# Fitting an antibody to an acidic strand edge

The site poses a problem of charge: its aspartates and glutamates crowd around exposed strand backbone and a few hydrophobic side chains. A binder has to displace water from these polar groups and offer them suitable partners in return. The target is a putative pterin-4-alpha-carbinolamine dehydratase from Flavobacteriaceae, and the binder is an antibody Fv. All structures and binding effects described here are computed, not measured.

Target sequence: MTLLTQDAIEKKLLRFPDWEYYENAIHVEFEFDNFKDCFSAMSRIAFECEAQNHHPNWTNVYNILTISLSTHSANGVTEKDFKLAEAIETIVEVQE

Starting design: VH: QVHLVQSGAEVKEPGSSVTVSCKASGGHTGRADLSWVRQAPGQGLEWMGGITRLTGTATSAQRFQGRVTFTADESTTTVYMDLSSLRSDDTAVYYCARIRRIRRIGSGKPSPIWLDSWGQGTLVTVSS VL: EIVMTQSPATLSLSSGERATLSCRASRSVDKHLAWYQQKPGQAPRLLIYDASIRSTGFSARFAGSGSGTEFTLTISSLQSEDSAIYYCQQDLDGPLWTFGQGTKVEIK

Modelled complex:
Amino acid sequence: MTLLTQDAIEKKLLRFPDWEYYENAIHVEFEFDNFKDCFSAMSRIAFECEAQNHHPNWTNVYNILTISLSTHSANGVTEKDFKLAEAIETIVEVQE
Amino acid sequence: QVHLVQSGAEVKEPGSSVTVSCKASGGHTGRADLSWVRQAPGQGLEWMGGITRLTGTATSAQRFQGRVTFTADESTTTVYMDLSSLRSDDTAVYYCARIRRIRRIGSGKPSPIWLDSWGQGTLVTVSS
Amino acid sequence: EIVMTQSPATLSLSSGERATLSCRASRSVDKHLAWYQQKPGQAPRLLIYDASIRSTGFSARFAGSGSGTEFTLTISSLQSEDSAIYYCQQDLDGPLWTFGQGTKVEIK
């Protein structure tokens, strides 16, 4: 798996307009209508994390979910992070 | 952290135009969505508008429509606010600020505008 | 337009006292409310977002609460560096996002 350069990351982020690259990771923050919807999304994301064998650093406070993706073994952002980001976006879009 | 540096103070005549620049640096270079807020001497904060990725276009408060334009250079590290047809009541400190991005899911409501990093401000004085 | 009204206009307290600042919206904004701190000669700083979530770099002495039309910012033990003007802002009704007129907090 290949560590992505900042230019490559920023190019990929054009398809992820709500995600940002900083502190050696890609980040997003979601606000749901309520805690139940937030937790439901987290549960569905967790199953996808297991299927991809790739896991986020994330925090939930009530209806706010903050997600950071990086690949620790590569010490940076890789294609695995964007693959999971794509799945996360698909999951949250269905809930809309 | 995003660092925002604005252009220097300006003194303008009524009826003229002013351009205030805001250069973003730090981890969010090239991707920062910026908003503009002004503050007349001794007064509160007034949102003017800005460029947001949610709309894909510049948005302005209705009070300034037709007089304000927000642009960014090709590298997107610098954003510009152009205010035309200046009046004495346009005398204010003009701030650029980074919009905290949060994606709202399910509500149909617009995304919030939380201004989590601010430039140092640019005093524009319109002499009467 | 959603009008944001803050009270009191000025709050003068001794160091160590509890400060309570109020913000009222003319109609419900749910939890779509932010607080900003502005010290003399400085740009505002985001203090609280989403009514109750404290921004990085602010002491746990600052707490936001409320929903709907009534919101409160509390400073549990007022310090000299807390002398500032505090603004609330609604972010429900864009592009007409509006600020309150501010509450000035002073140390006696």

Numbering is sequential along each chain. Antibody residues carry a VH or VL label, and unlabelled residues belong to the target. At the start, CDR-H3 dominates the interface: VH Arg103 and VH Ile105 pair their backbone with the Glu29–Glu31 strand, while the loop's arginines meet the surrounding carboxylates. Each candidate is made from, and compared with, the best design so far.

## VH R31K and R98W

VH Arg31 in CDR-H1 rests against Glu10, and VH Arg98 in CDR-H3 forms a salt bridge with Glu20. With both mutated, computed binding stays about the same. VH Lys31 only grazes Glu20, and VH Trp98 finds no lasting partner. The salt bridge therefore seems dispensable here, unless the mutations offset each other. Neither is kept.

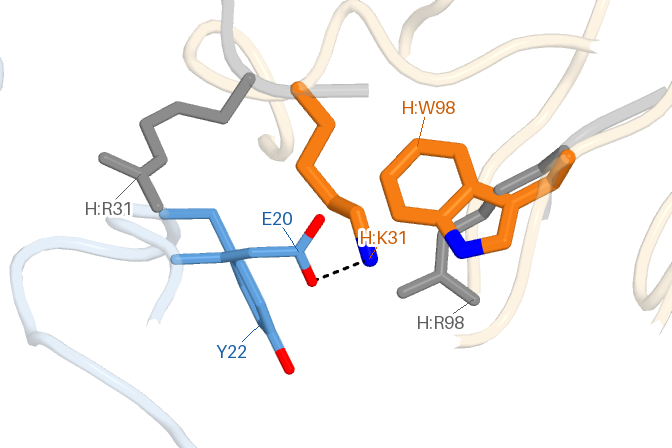
VH R31K and R98W near Glu20 and Tyr22, with the old binder laid onto the new pose, old side chains in gray, new ones in orange and target residues in blue. Dashes in these pictures mark polar contacts in a single prediction; the text counts only contacts that most of the models share.

## VH G27Y, R53W and R104Y

VH Gly27 in CDR-H1 brushes Tyr21 and Tyr22, VH Arg53 in CDR-H2 lies against Pro17, and VH Arg104 in CDR-H3 packs and pairs its charge with Glu31. Making all three aromatic brings no clear predicted change. VH Tyr27 and VH Trp53 hardly reach the target, while VH Tyr104 keeps the Glu31 packing and hydrogen-bonds to Asp33, perhaps compensating for the lost salt bridge. The set is dropped.

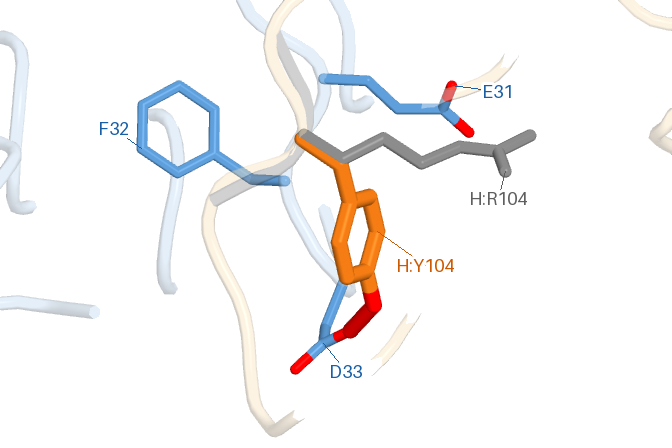
VH R104Y beside Glu31, Phe32 and Asp33.

## VH R100K

VH Arg100 in CDR-H3 forms a salt bridge with Glu29. The candidate with lysine here is predicted to bind better. The bridge persists and VL Tyr49 gains a hydrogen bond to Glu29, although VH Ile102 loses its packing with Phe30 and Ile64. The smaller charged group may leave room for the tyrosine to share the carboxylate. This becomes the best design so far.

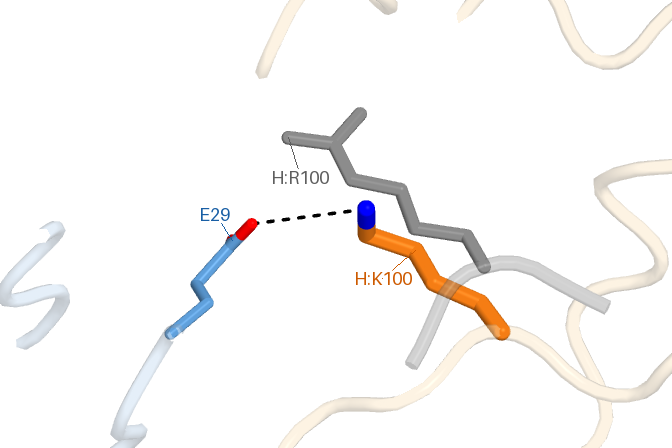
VH R100K beside Glu29.

## VH G30P

VH Gly30 in CDR-H1 has no persistent target contact. Proline, which restricts the backbone, leaves computed binding essentially unchanged. It makes no steady contact either, and VH Arg103 loses a salt bridge to Glu93 at no evident cost. Glycine stays.

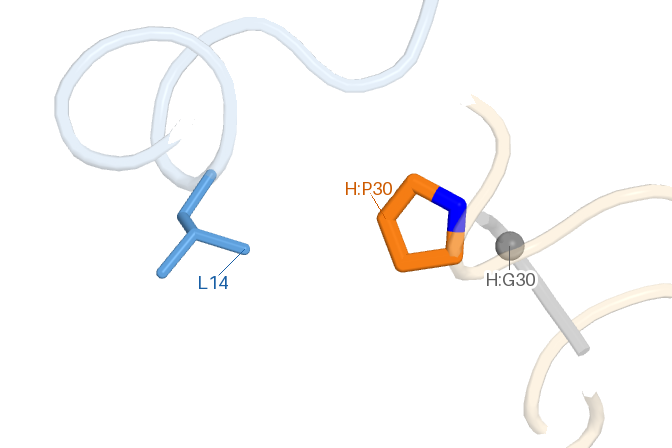
VH G30P near Leu14.

## VH R53M, VH R103K and VL D50G

VH Arg53 now only skims Pro17. VH Arg103 packs against Asp18 and Phe30, bridges to Asp18, Glu89 and Glu93, and pairs with the strand backbone. VL Asp50 in CDR-L2 sits close to the like charge of Glu31. Together the mutations give a predicted gain.

VH Lys103 preserves the arginine's contacts, while VH Met53 and VL Gly50 make no steady ones. Elsewhere, VH Arg104 adds a salt bridge to Asp33, VH His28 hydrogen-bonds to the Trp19 backbone, and VH Arg31 meets Pro17. Relief of repulsion at Glu31 is a plausible cause, but no mutation is tested alone. All three carry forward.

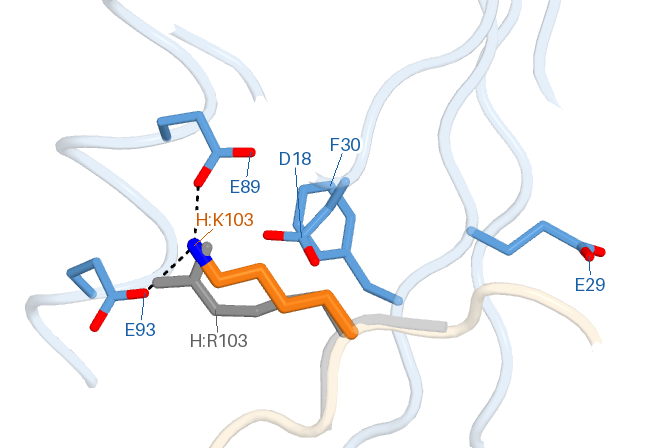
VH R103K among Asp18, Glu29, Phe30, Glu89 and Glu93.

## VH G106I and VL Y49G

VH Gly106 in CDR-H3 lightly touches Asp33, and the framework residue VL Tyr49 packs and hydrogen-bonds with Glu29. The predicted loss from mutating both is large. No reliable pose emerges, so new contacts cannot be read. A branched side chain may distort the loop, removing the tyrosine may deprive Glu29 of a partner, or both. The original residues stay.

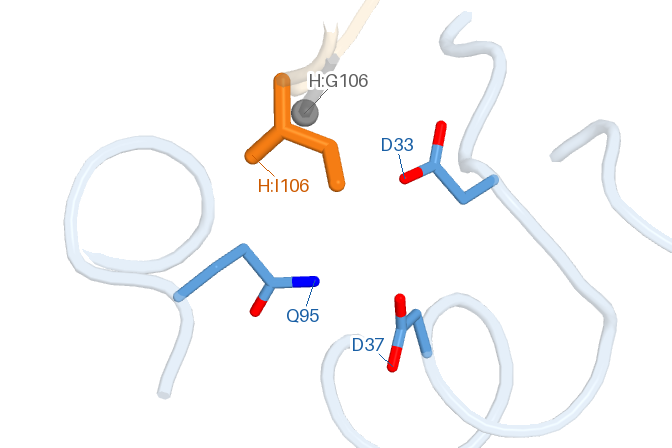
VH G106I near Asp33, Asp37 and Gln95.

## VH H28S

VH His28 in CDR-H1 packs against Leu13 and hydrogen-bonds to the backbone of Leu13 and Trp19. With serine, the candidate is predicted to bind about as well. VH Ser28 merely brushes Glu10 and Leu13, suggesting that the histidine's bonds add little beyond what water provides. Histidine is retained.

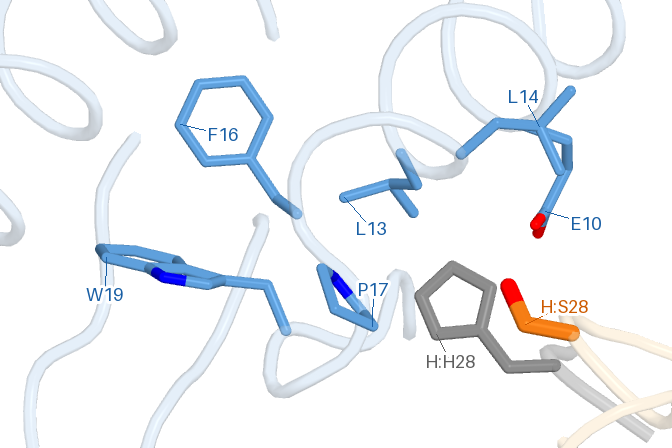
VH H28S near Glu10, Leu13 and Trp19.

## VH T29S and W114R

VH Thr29 in CDR-H1 has no steady partner, and VH Trp114 in CDR-H3 lies against Ile64. Computed binding goes up when both are mutated.

VH Ser29 still makes no steady contact, but VH Arg114 forms a salt bridge with Glu29. VH Lys100 now pairs with Glu20, and VH Ile102 regains Phe30. In CDR-H1, VH Arg31 moves from Pro17 to Leu14, and VH His28 gives up its Leu13 packing and Trp19 bond. The added cation probably lets the loop cover more of the acidic surface, though a contribution from the serine cannot be excluded. Both mutations join the best design so far.

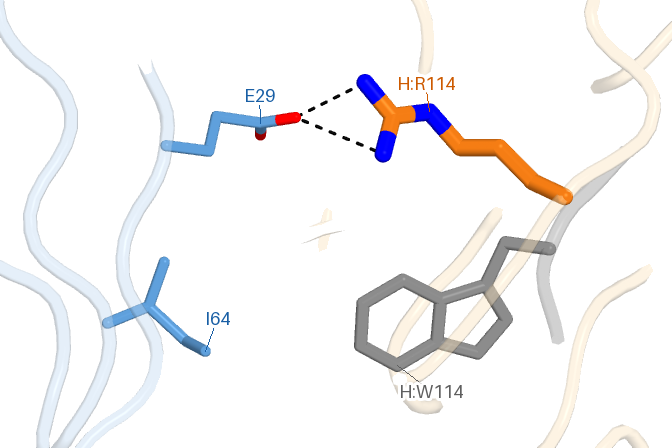
VH W114R near Glu29 and Ile64.

## VH T57E

VH Thr57 in CDR-H2 makes no steady contact. Glutamate has little predicted effect. It also stays clear of the target, which probably explains why an extra negative charge is tolerated. The mutation is not adopted.

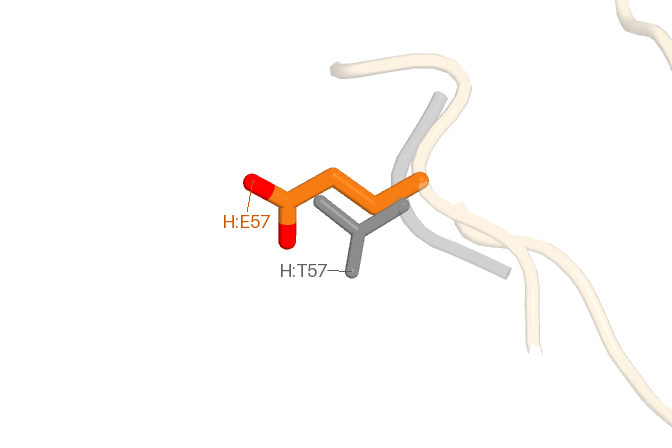
VH T57E, with no target residue close enough to be drawn.

## VH K100F

VH Lys100 holds a salt bridge with Glu20. The phenylalanine candidate is predicted to bind far worse. The ring scarcely meets Glu20 and Glu29, VH Lys103 loses its backbone bond to Glu29, and VH Ile102 leaves Ile64. New contacts, including VL Lys31 with Tyr62 and VL His32 with Glu31, do not compensate. A nonpolar ring between carboxylates likely both removes an attraction and disturbs the strand pairing. Lysine stays.

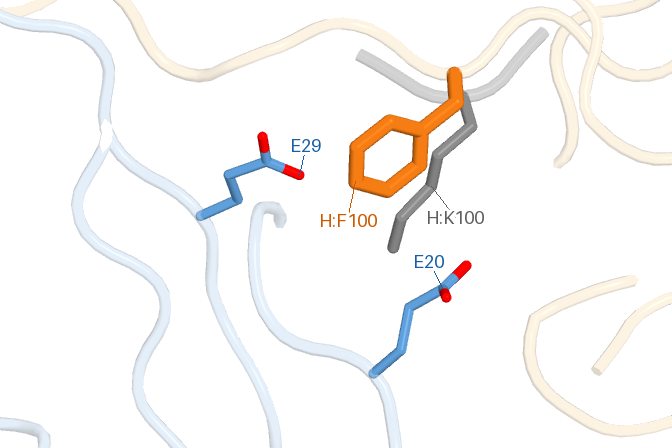
VH K100F near Glu20 and Glu29.

## VH K103R and R104K

VH Lys103 pairs with the strand, packs against Asp18 and Phe30, and bridges to Asp18, Glu89 and Glu93. VH Arg104 packs and forms salt bridges with Glu31 and Asp33, and hydrogen-bonds to the Phe32 backbone. Exchanging the two is predicted to impair binding.

VH Arg103 keeps similar contacts, with Glu96 replacing Glu93. VH Lys104 still bridges to Asp33 but loses the Glu31 bridge and the Phe32 bond, and VH Ile102 slips off Ile64. Arginine's broad guanidinium group can serve several acceptors at once, which may matter at VH position 104, but the mutations are not separated. The exchange is discarded.

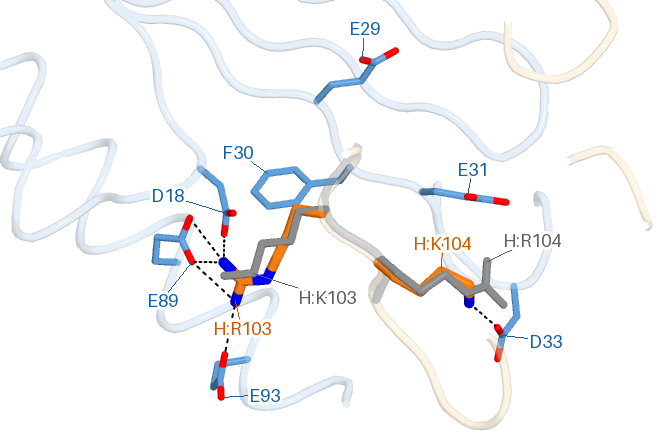
VH K103R and R104K among Asp18, Glu31, Asp33, Glu89 and Glu93.

## VH H28Y and R104K

VH His28 now packs against Glu20 and makes a backbone hydrogen bond with Glu10, while VH Arg104 spans Glu31, Phe32 and Asp33. This pair of mutations produces a large predicted loss. VH Tyr28 keeps Glu20 and bonds to the backbone of Pro17 and Trp19, but VH Arg31 leaves Leu14 and VH Ile102 leaves Ile64. VH Lys104 sheds the same contacts as before. The deeper loss suggests a cost from the tyrosine as well. Neither is kept.

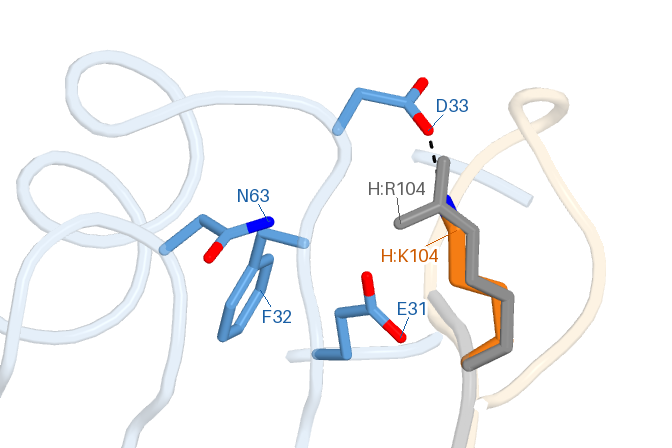
VH R104K near Glu31, Phe32, Asp33 and Asn63.

## VH H28Y, I102R and K103R

VH His28 contacts Glu10 and Glu20, VH Ile102 in CDR-H3 packs across Glu29, Phe30, Glu31 and Ile64, and VH Lys103 sits in its acidic cluster. With all three mutated, computed binding goes down sharply.

VH Tyr28 retains only Glu20, and VH Arg103 reproduces the lysine's contacts. VH Arg102 gains salt bridges to Glu29 and Glu31 but loses Phe30. VH Ser111 picks up Glu31, while VH Pro112 loses its Glu31 packing and VL Tyr49 its Glu29 bond. The new arginine may compete for carboxylates that already have partners, though its share of the loss is unknown. The candidate is set aside.

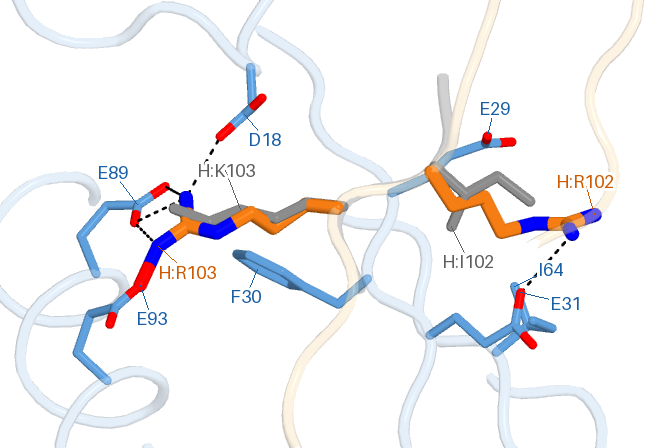
VH I102R and K103R near Asp18, Glu29, Phe30, Glu31 and Ile64.

## VH H28Y and G30P

VH His28 touches Glu10 and Glu20, whereas VH Gly30 has no steady partner. The double mutant is predicted to bind much worse. VH Tyr28 loses steady contact and VH Pro30 just reaches Leu14. In CDR-H3, VH Ile102 loses Ile64, and VH Arg104 loses its Phe32 bond and Asp33 packing.

Proline was neutral in an earlier design, and every VH Tyr28 candidate shows a large predicted loss. The bulkier ring may therefore shift the whole pose, although it is never tested alone. Both mutations are dropped.

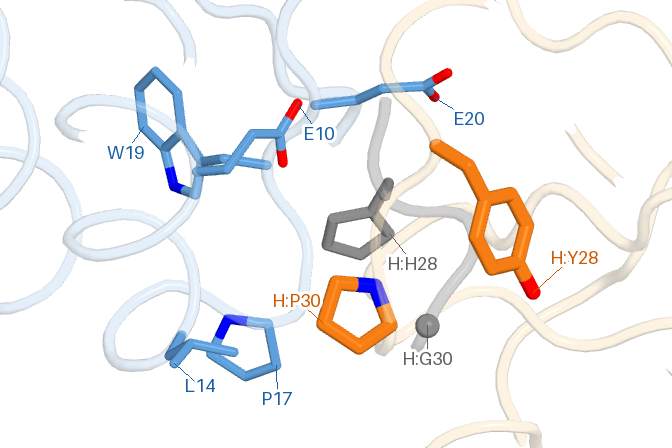
VH H28Y and G30P near Glu10, Leu14, Trp19 and Glu20.

## VH R114F

VH Arg114 forms a salt bridge with Glu29. Phenylalanine is predicted to impair binding. It has no steady target contact, so this single mutation supports the inference that the position benefits from a cation over an aromatic ring. Arginine stays.

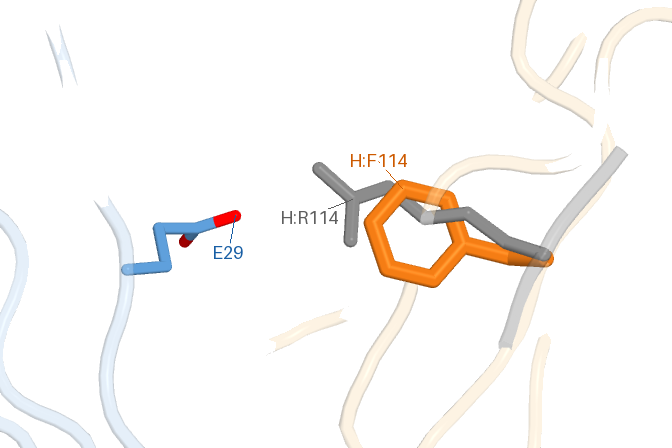
VH R114F near Glu29.

## The final design and the site's preferences

The best design overall carries VH T29S, R53M, R100K, R103K and W114R with VL D50G. It has a confidently modelled interface and is predicted to bind far better than the start.

Final design: VH: QVHLVQSGAEVKEPGSSVTVSCKASGGHSGRADLSWVRQAPGQGLEWMGGITMLTGTATSAQRFQGRVTFTADESTTTVYMDLSSLRSDDTAVYYCARIKRIKRIGSGKPSPIRLDSWGQGTLVTVSS VL: EIVMTQSPATLSLSSGERATLSCRASRSVDKHLAWYQQKPGQAPRLLIYGASIRSTGFSARFAGSGSGTEFTLTISSLQSEDSAIYYCQQDLDGPLWTFGQGTKVEIK

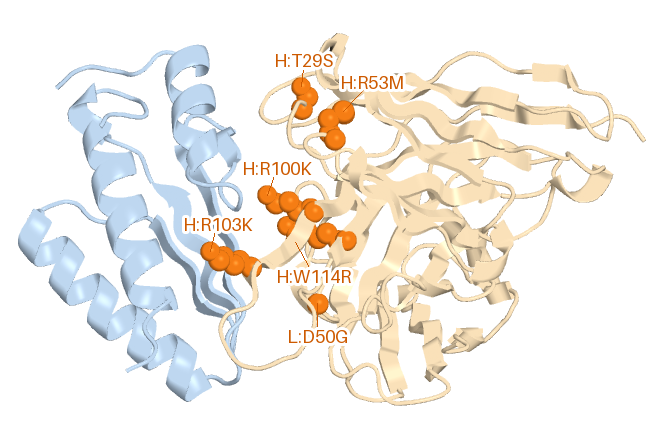
The final complex, with the target in pale blue, the binder in pale orange and side chains that differ from the start as orange spheres.

The predictions favor a CDR-H3 that pairs with the Glu29–Glu31 strand through the backbone of VH Lys103 and VH Ile105, with well-placed cations around it. The clearest preferences are lysine at VH 100, facing Glu20, and arginine at VH 114, facing Glu29. The favored design also has VH Lys103 among Asp18, Glu89 and Glu93, and VH Arg104 across Glu31 and Asp33, though these choices are tested only in combination. VH Ile102 covers Phe30 and Ile64, VH Ile105 covers Phe30, Phe32 and Val92, and VL Tyr49 donates a hydrogen bond to Glu29.

The predictions argue against phenylalanine at VH 100 or 114. More tentatively, they disfavor tyrosine at VH 28, lysine at VH 104, arginine at VH 102, an acid at VL 50, and bulk at VH 106 combined with loss of VL Tyr49. On this surface, they reward where a charge sits and which side chain carries it, rather than positive charge alone.